Antibody Fv design against a Variovorax integrase domain

This site on an integrase domain from an unclassified Variovorax posed a problem of mixed charge. Basic and acidic side chains sat close together on its helices, beside a loop with exposed backbone, so a binder had to complement one charge without repelling its neighbour.

Target sequence: MDTLQARGNAPQAHDSVAVWFEPLLSERLSQAGFGTLKQLVRRINDAGMTWWYPVRGIGVRRAERVVQWLHEQQESTGMEVNLQSPRAQGRRHAP

Starting Fv: VH: EVQLVESGGGLVQPGGSLRLSCAASEFTFSRYGMSWVRQAPGKGLEWVSVIFNLGTIKYADSVKGRFTISRDNSKNTLYLQMNSLRAEDTGVYYCARNRDQTFDYWGQGTLVTVSS VL: DIQMTQSPSSLSASVGDRVTITCQASQDLGNFLNWYQQKPGKAPKLLIFDDNKLQTGVPSRFSASGSGTDFTFTISSLQPEDIATYYCHQQLGSLSTFGQGTRLEIK

Predicted complex (target, then binder):
Amino acid sequence: MDTLQARGNAPQAHDSVAVWFEPLLSERLSQAGFGTLKQLVRRINDAGMTWWYPVRGIGVRRAERVVQWLHEQQESTGMEVNLQSPRAQGRRHAP
Amino acid sequence: EVQLVESGGGLVQPGGSLRLSCAASEFTFSRYGMSWVRQAPGKGLEWVSVIFNLGTIKYADSVKGRFTISRDNSKNTLYLQMNSLRAEDTGVYYCARNRDQTFDYWGQGTLVTVSS
Amino acid sequence: DIQMTQSPSSLSASVGDRVTITCQASQDLGNFLNWYQQKPGKAPKLLIFDDNKLQTGVPSRFSASGSGTDFTFTISSLQPEDIATYYCHQQLGSLSTFGQGTRLEIK
Repeated sequence: MDTLQARGNAPQAHDSVAVWFEPLLSERLSQAGFGTLKQLVRRINDAGMTWWYPVRGIGVRRAERVVQWLHEQQESTGMEVNLQSPRAQGRRHAP
Repeated sequence: EVQLVESGGGLVQPGGSLRLSCAASEFTFSRYGMSWVRQAPGKGLEWVSVIFNLGTIKYADSVKGRFTISRDNSKNTLYLQMNSLRAEDTGVYYCARNRDQTFDYWGQGTLVTVSS
Repeated sequence: DIQMTQSPSSLSASVGDRVTITCQASQDLGNFLNWYQQKPGKAPKLLIFDDNKLQTGVPSRFSASGSGTDFTFTISSLQPEDIATYYCHQQLGSLSTFGQGTRLEIK
């Protein structure tokens, strides 16, 4: 898992990536300019499937896990990842 | 270019109901959250409700329990069911697309008048 | 809830003037504050997001700065088409709030 244990609170958009991601990953995200969850989501939404290319040392599988984790945090963060998750089987259905 | 067109506004008596629709086009509707924002005559903007792309819904306190937001992704349409309407609900209702915690595109609005 | 207070509520200025509007938030927003323009009879339009980033197509005479709780919006040289009401806005979490608006008129 590329995330740290929650500190008793749900993720928030303004949180540093260092609060939620493993230390090496969070350092590399920050070095690429994505130091908060909101900045990270903006990068993903702007760049699409290539969003992770400037992040040293991660590949497509870890990038997919990051996207999936961010999708799962919508309730607490109010953030939307507009890139469809690779694990979502090509579409999402709203109730 | 993104287009949002609201409809369903009108004159209604207090206690009545209306259903607003917002037809969306020129973007992948299912990927974006959608909001309703209203504006009373001569007043400022007031956020009403959001439905996010994965279905999370939130309401302003002033409308909780009376309004229901919904969407039909197969029809690219956002809805607002407004029940138990009050005079203070009078205003222009805009639909807006959420992106990165902004409202980057807005419809033209539809007028709701709640009056005896 | 996060409350947003704009100042002034209204102002008049001449073409070519520098115009400044402020927005104060009841909580620290970091840099996550947006500005909208609403011309009379029209829908609002996003001008500036995340404190100081211009939306595509917005003229460079519009700018903004600030962080935390105090934010400033500036029109460097007022044009006749800038007659509008301006709103600050935040959505730090799932809930949005707007400032009460600043109505700008040309003398």

H: and L: mark heavy- and light-chain residues, numbered sequentially along each chain; unprefixed residues belong to the target. All structures and binding outcomes were computed, and none was measured.

At the start, CDR-H1 and CDR-H2 lay against the Glu80–Asn82 loop and the helix bearing His71, Gln74 and Glu75. CDR-H3 and the light chain met the helix bearing Lys38, Arg42, Asn45 and Asp46. Each variant was built on the current lead, initially this design, and compared with it.

1. The likely effect of H:Arg31Gln was that binding got neither stronger nor weaker. In CDR-H1, glutamine lost arginine's packing against Asn82 but kept the backbone hydrogen bond to it, suggesting that the long, charged side chain contributed little. The lead was unchanged.

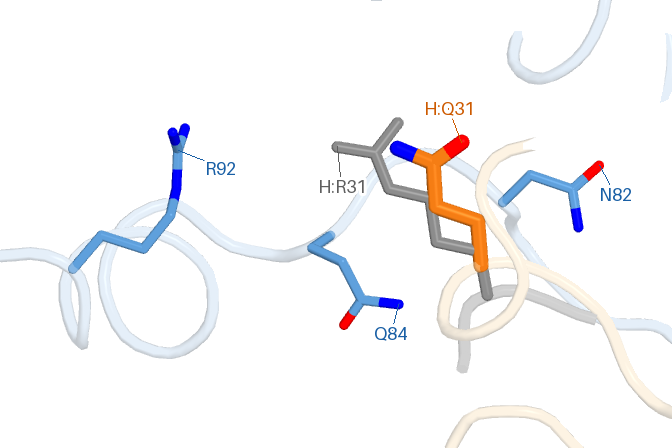
H:Arg31Gln near Asn82 and Gln84, with the old side chain in gray, the new in orange and target residues in blue. The close-ups each come from a single predicted structure, whose polar contacts are dashed; only those that persist from model to model count as bonds in the text.

2. Think of H:Asp100Asn, H:Gln101Asn and L:Phe32Trp together as a predicted upgrade to binding. In CDR-H3, H:Asp100 had formed a salt bridge with Arg42 while sitting close to the like-charged Asp46. Neutral asparagine hydrogen-bonded to Asn45 and Asp46 and, through its backbone, to Arg42, plausibly relieving that repulsion. H:Asn101 exchanged a hydrogen bond to Lys38 for one to the Gly78 backbone. In CDR-L1, L:Trp32 stayed against Lys38 and traded His14 for Ala13 and Met79. Credit could not be divided among the mutations, and all three entered the lead.

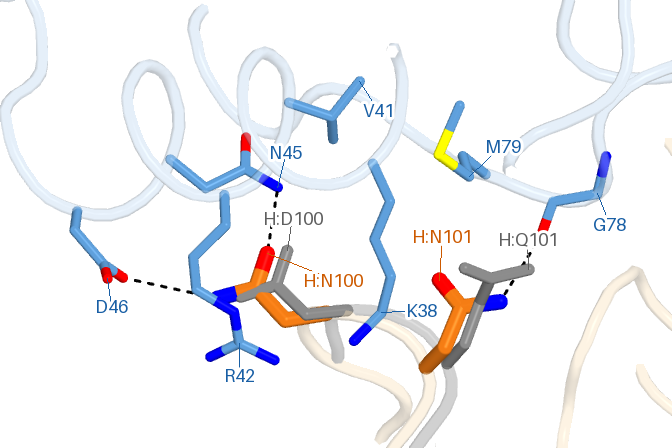
H:Asp100Asn and H:Gln101Asn with Arg42, Asn45, Asp46 and Gly78.

3. The H:Asn100Arg variant, modelled in complex with the target, was seemingly a weaker binder. The Fv adopted a different pose, with arginine against His71 and Gln74 and the bonds to Arg42, Asn45 and Asp46 gone. A long cation probably fitted poorly beside Arg42, and it was not kept.

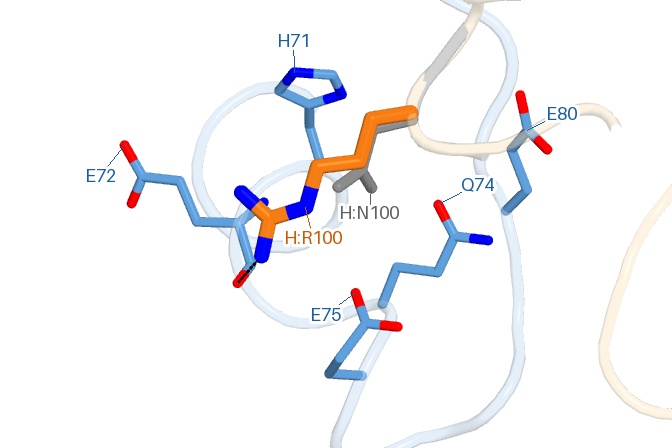
H:Asn100Arg near His71 and Gln74, with the earlier binder superimposed on the variant's pose.

4. Carrying H:Leu54Ser, the binder formed a predicted interaction stronger than that of the current lead. The CDR-H2 leucine had packed against His71 and Gln74, with a backbone hydrogen bond to the latter, whereas serine only grazed Gln74. H:Thr56 also let go of Gln74, and H:Phe52 of Gly78. These losses did not explain the gain, but the variant became the lead.

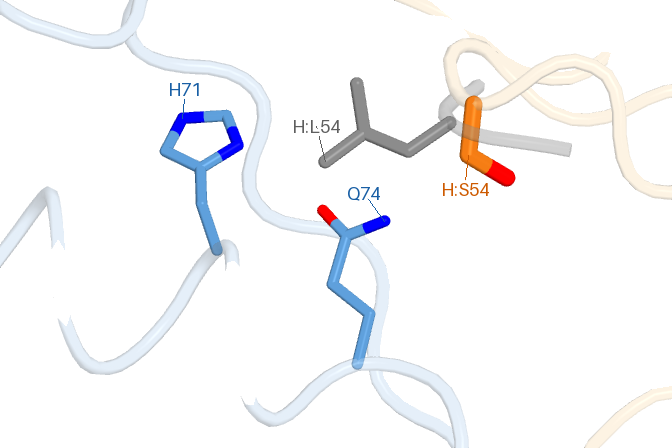
H:Leu54Ser beside His71 and Gln74.

5. The likely effect of H:Asn100Tyr, H:Asn101Asp and L:Asn31Thr was that binding got much weaker. No reliable pose emerged, so the new contacts were unknown. All three asparagines had made hydrogen bonds: H:Asn100 to Arg42, Asn45 and Asp46, H:Asn101 to the Gly78 backbone, and L:Asn31 to Lys38. Replacing them together may have removed too much polar anchoring, and the lead stood.

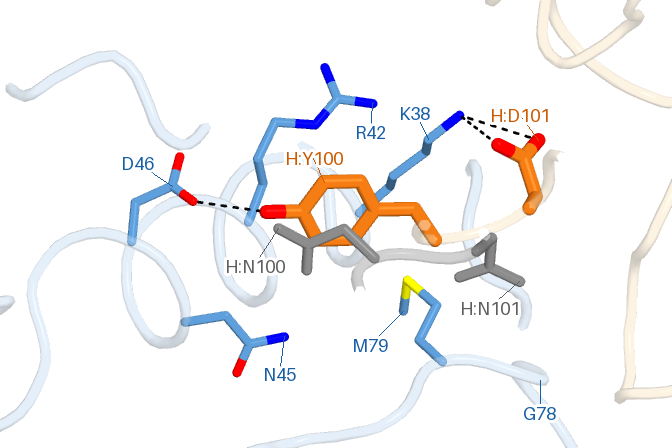
H:Asn100Tyr and H:Asn101Asp with Arg42, Asn45, Asp46 and Gly78.

6. Think of H:Tyr32Ser, H:Asn53Tyr and H:Arg99Tyr as a large predicted downgrade. H:Ser32 gave up tyrosine's packing on Asn82. H:Tyr53 kept its hold on Glu80 and reached His71, but lost asparagine's hydrogen bonds to Gln74 and the Val81 backbone. H:Tyr99 still bonded to the Asn45 backbone, but offered Asp46 a hydrogen bond in place of a salt bridge. Any of these losses could have mattered, and the set was dropped.

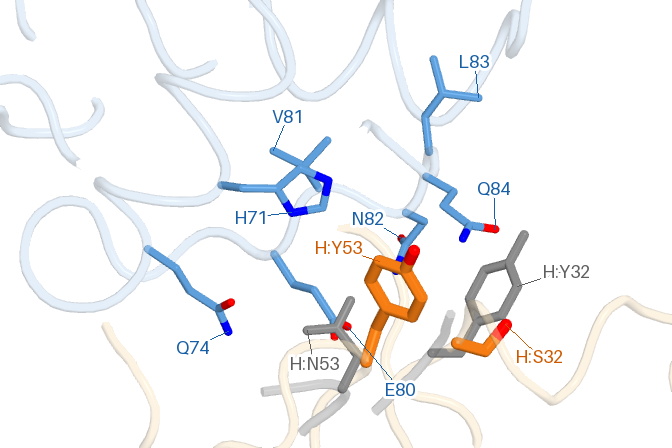
H:Asn53Tyr and H:Tyr32Ser with Gln74, Glu80, Val81 and Asn82.

7. The variant with H:Arg31Lys, H:Lys58Phe and L:Trp32Arg was seemingly a far weaker binder in the model, which found no dependable pose. H:Arg31 had contacted Asn82, while H:Lys58 had no stable partner in the lead. L:Trp32 had rested on Ala13, Lys38 and Met79, so putting a cation there, next to Lys38, was a plausible but untested cause. Nothing was carried forward.

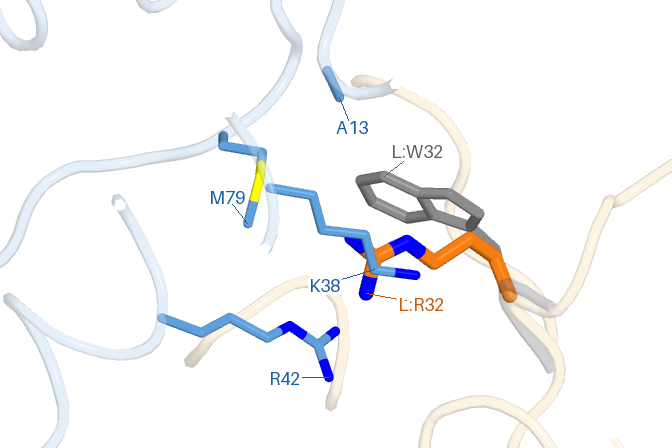
L:Trp32Arg near Ala13, Lys38 and Met79, with the variant superimposed on the earlier pose.

8. Carrying H:Asn98Val, H:Asn100Asp and H:Asn101Gly, the binder formed a predicted interaction far weaker than the lead's. Position H:98 only brushed Glu80 with either residue. Aspartate kept the Asn45 bond but again placed a negative charge near Asp46, and glycine lost the Gly78 bond. L:Phe49 gained packing on Arg42, while L:Lys53 came close to that like charge. Repulsion and lost hydrogen bonds probably combined, and the lead stayed.

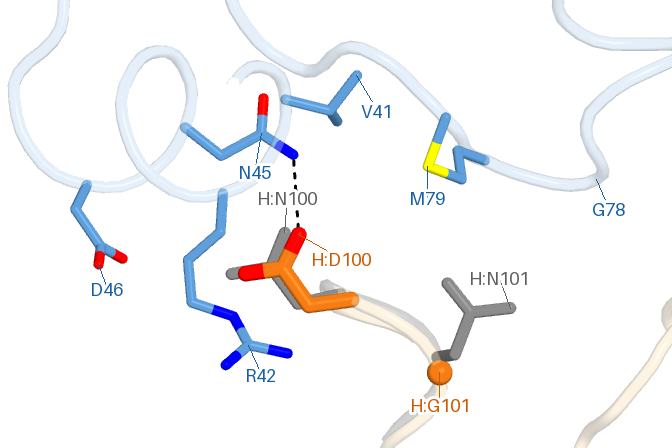
H:Asn100Asp and H:Asn101Gly with Arg42, Asn45, Asp46 and Gly78.

9. The likely effect of H:Arg31Ile and L:Trp32Phe was that binding got stronger. Isoleucine preserved both the packing and the backbone bond at Asn82. The restored phenylalanine covered Ala13, Lys38 and Met79 as tryptophan had, and neighbouring L:Asn31 gained a backbone hydrogen bond to Lys38. More compact side chains may have let the loops settle, though neither mutation was tested alone. Both joined the lead.

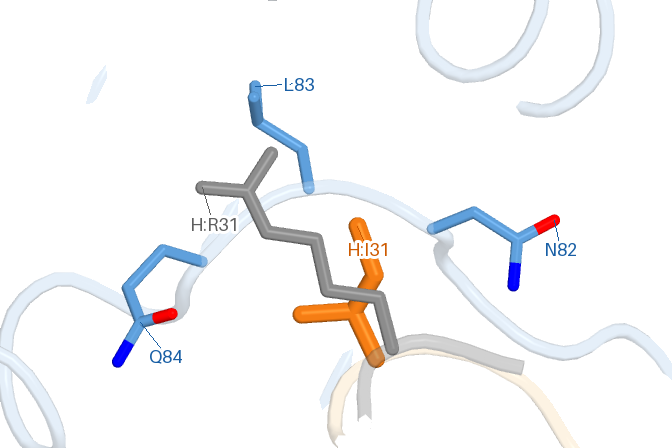
H:Arg31Ile beside Asn82, Leu83 and Gln84.

10. Think of H:Phe52Tyr with H:Ser54Gln as a major downgrade to predicted binding. Tyrosine extended the ring's packing from Glu80 to Asn82, but glutamine lost even serine's light touch on Gln74. The pose shifted and H:Asn53 lost its Gln74 hydrogen bond. Enlarging both neighbours may have displaced that asparagine, and the pair was discarded.

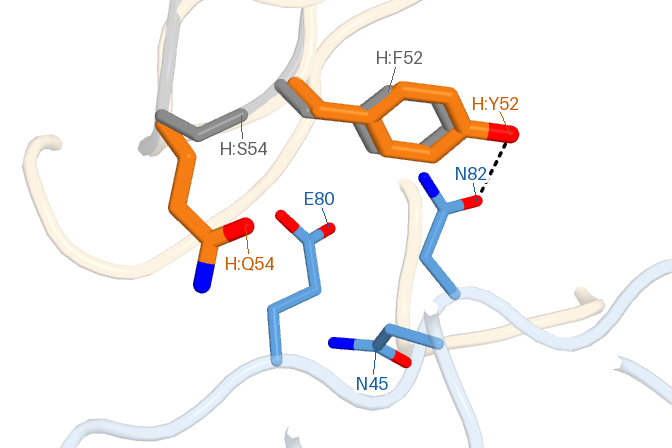
H:Phe52Tyr and H:Ser54Gln with Glu80 and Asn82, the earlier binder superimposed on the variant's pose.

11. Modelled with the target, the variant combining H:Tyr32Asp, H:Gly33Phe and H:Asn100Val appeared to bind much more weakly. H:Asp32 exchanged Asn82 packing for an unfavourable approach to Glu80. H:Phe33 packed on Gln74 and Gly78–Glu80 but lacked glycine's backbone bond to Glu80. H:Val100 lay against Lys38, Arg42 and Met79, without bonds to Asn45 or Asp46. The shifted pose also broke the backbone bonds from H:Ile31 to Asn82 and H:Asn53 to Glu80. New contacts apparently could not replace the old network, and the lead was retained.

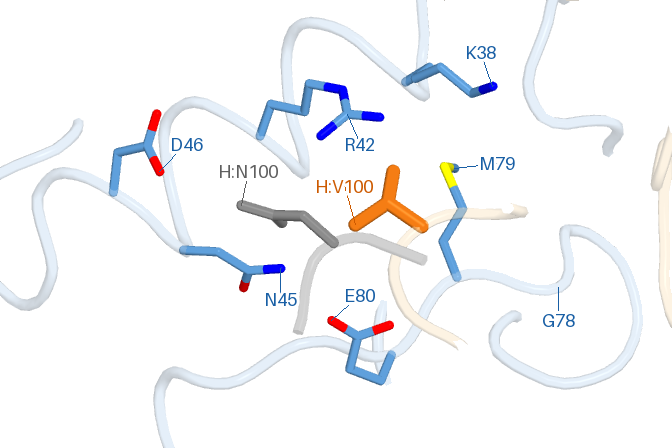
H:Asn100Val among Lys38, Arg42, Asp46 and Met79.

12. Carrying H:Tyr32Arg, H:Asn100Pro and L:Gly30Asn, the binder formed a much weaker predicted interaction than the lead did. H:Arg32 left Asn82 for a salt bridge with Asp46, and L:Asn30 bonded to Gln12 where glycine had skimmed Lys38. Proline kept the backbone bond to Arg42 and packed on Met79, but had no polar group for Asn45 or Asp46. The bonds from H:Asn53 to Gln74 and H:Arg99 to Asn45 also disappeared. The losses seemingly outweighed the gains, and none of the mutations was kept.

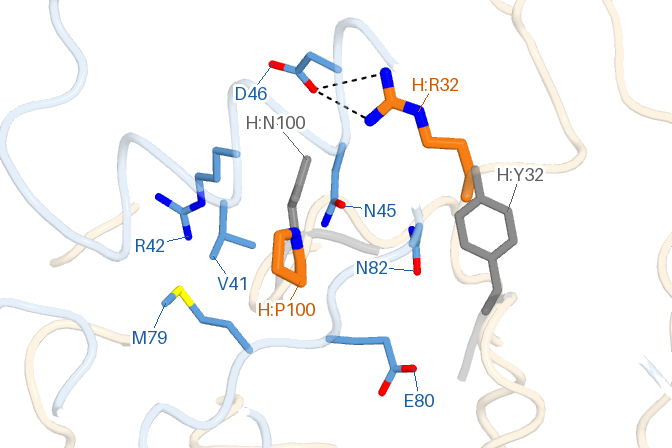
H:Asn100Pro and H:Tyr32Arg with Arg42, Asp46, Met79 and Asn82.

13. The likely effect of L:Asp50Met was that binding got far weaker, with no trustworthy pose. This CDR-L2 aspartate had formed salt bridges with both Lys38 and Arg42, which neutral methionine could not do. As a lone mutation, it pointed to that charge pairing as an anchor, and aspartate stayed.

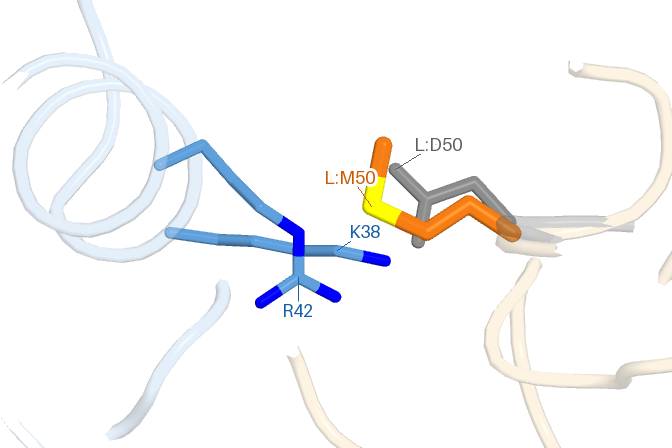
L:Asp50Met beside Lys38 and Arg42, with the variant superimposed on the earlier pose.

14. Think of H:Tyr32Ser with L:Asn31Asp as a steep predicted downgrade. L:Asp31 kept the backbone bond to Lys38 but added no salt bridge, and serine lost tyrosine's packing on Asn82. As the pose shifted, H:Ser54 gained a bond to Glu80, while those from H:Gly33 to Glu80 and H:Asn53 to Gln74 broke. The tyrosine ring may have braced CDR-H1, although it was never changed alone. The lead remained.

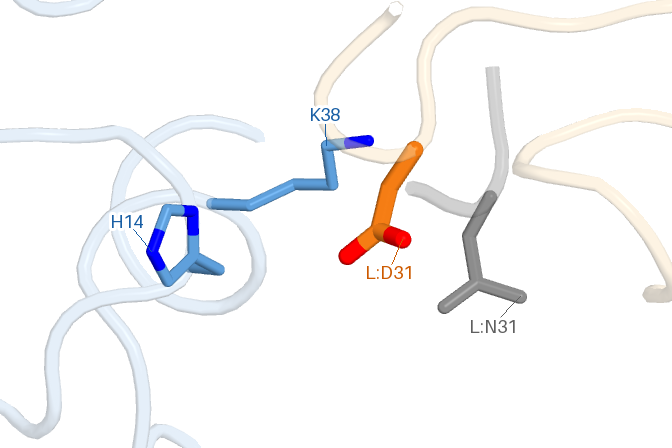
L:Asn31Asp near His14 and Lys38.

15. The modelled variant with H:Gly33Ile and H:Arg99Lys was seemingly a much weaker binder. Isoleucine packed on Glu80 without glycine's backbone bond. Lysine, despite keeping the charge, lost the Asp46 salt bridge and the Asn45 backbone bond and merely grazed Glu80. The pose shifted, taking H:Phe52 and H:Asn53 off Glu80. Crowding at H:33 or loss of arginine's forked hydrogen-bonding group could have been responsible, and both mutations were dropped.

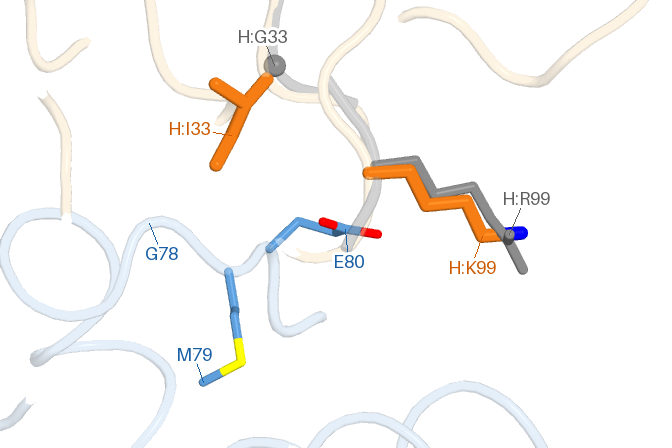
H:Arg99Lys and H:Gly33Ile near Met79 and Glu80, with the earlier binder superimposed on the variant's pose.

16. Carrying L:Gly30Ser and L:Asp50Ile, the binder formed a predicted interaction far weaker than the lead's. In a different pose, serine bonded to Glu64, away from glycine's place near Lys38, and isoleucine had no lasting contact. As with methionine, losing the salt bridges to Lys38 and Arg42 was the probable cause. The lead was unchanged.

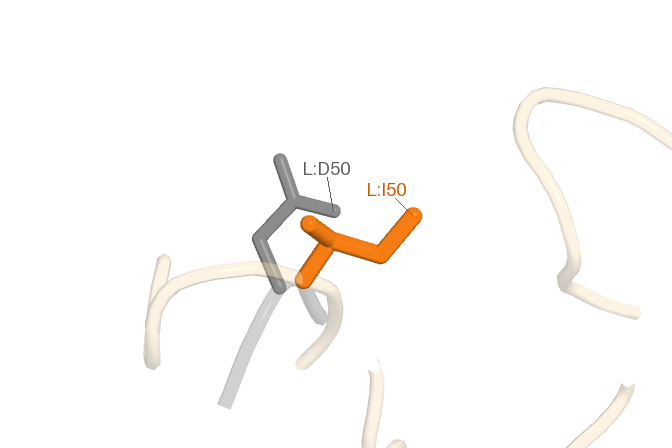
L:Asp50Ile, with the earlier binder superimposed on the variant's pose and no target residue near enough to draw.

17. The likely effect of H:Asn100Ile was that binding got much weaker. Isoleucine packed on Lys38, Val41, Arg42 and Met79 and made a backbone bond to Glu80, but abandoned Asn45 and Asp46. The pose shifted, pulling H:Ile31 and H:Tyr32 from their Asn82 contacts. This single mutation suggested that asparagine's hydrogen bonds were worth more than hydrophobic packing, and it was not adopted.

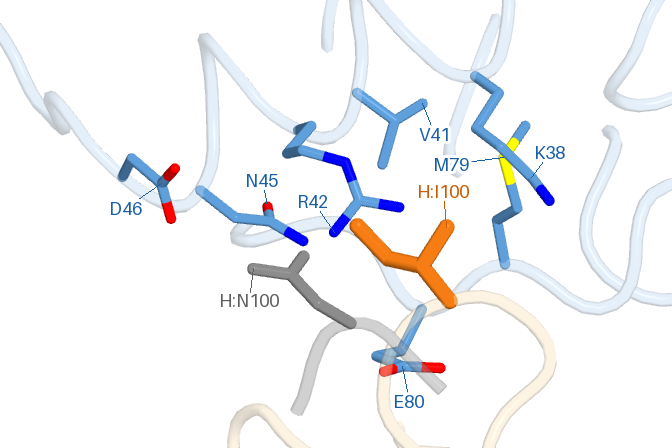
H:Asn100Ile among Lys38, Val41, Arg42 and Met79.

Variant 9 was the best design overall, with a confidently modelled interface and far stronger predicted binding than the start. It carried H:Arg31Ile, H:Leu54Ser, H:Asp100Asn and H:Gln101Asn, with L:Phe32 restored.

Final Fv: VH: EVQLVESGGGLVQPGGSLRLSCAASEFTFSIYGMSWVRQAPGKGLEWVSVIFNSGTIKYADSVKGRFTISRDNSKNTLYLQMNSLRAEDTGVYYCARNRNNTFDYWGQGTLVTVSS VL: DIQMTQSPSSLSASVGDRVTITCQASQDLGNFLNWYQQKPGKAPKLLIFDDNKLQTGVPSRFSASGSGTDFTFTISSLQPEDIATYYCHQQLGSLSTFGQGTRLEIK

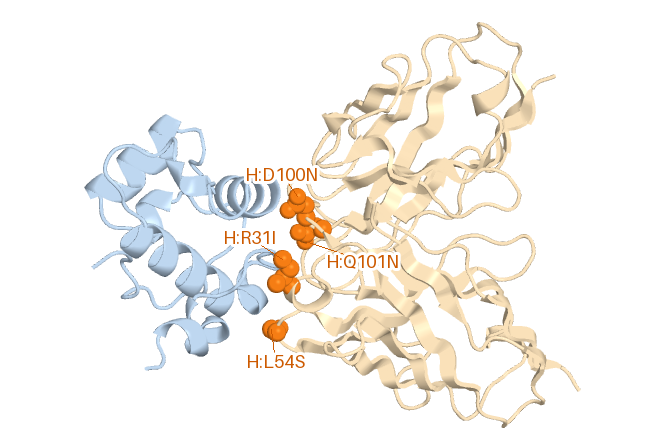
The final complex, with the target in pale blue, the binder in pale orange and side chains that differ from the start as orange spheres.

The predictions favoured a binder that matched this site's polar groups individually. Single mutations gave the clearest support to an acid at L:50, bridging Lys38 and Arg42, and a small neutral amide at H:100, bonding to Asn45 and Asp46. They also favoured serine over leucine at H:54, for reasons the contacts left unclear.

Evidence from combined mutations was less direct. It favoured H:Arg99 for Asp46, H:Asn101 for the Gly78 backbone and an aromatic ring at L:32 against Ala13, Lys38 and Met79. Along the Glu80–Asn82 loop, it supported H:Ile31 and H:Tyr32 against Asn82, glycine at H:33, H:Phe52 on Glu80, and H:Asn53 linking Gln74 to Glu80 and Val81.

The predictions argued against hydrophobic residues at L:50, charged or hydrophobic ones at H:100, and probably bulk at H:33. Added packing did not pay when it came at the cost of these hydrogen bonds and salt bridges.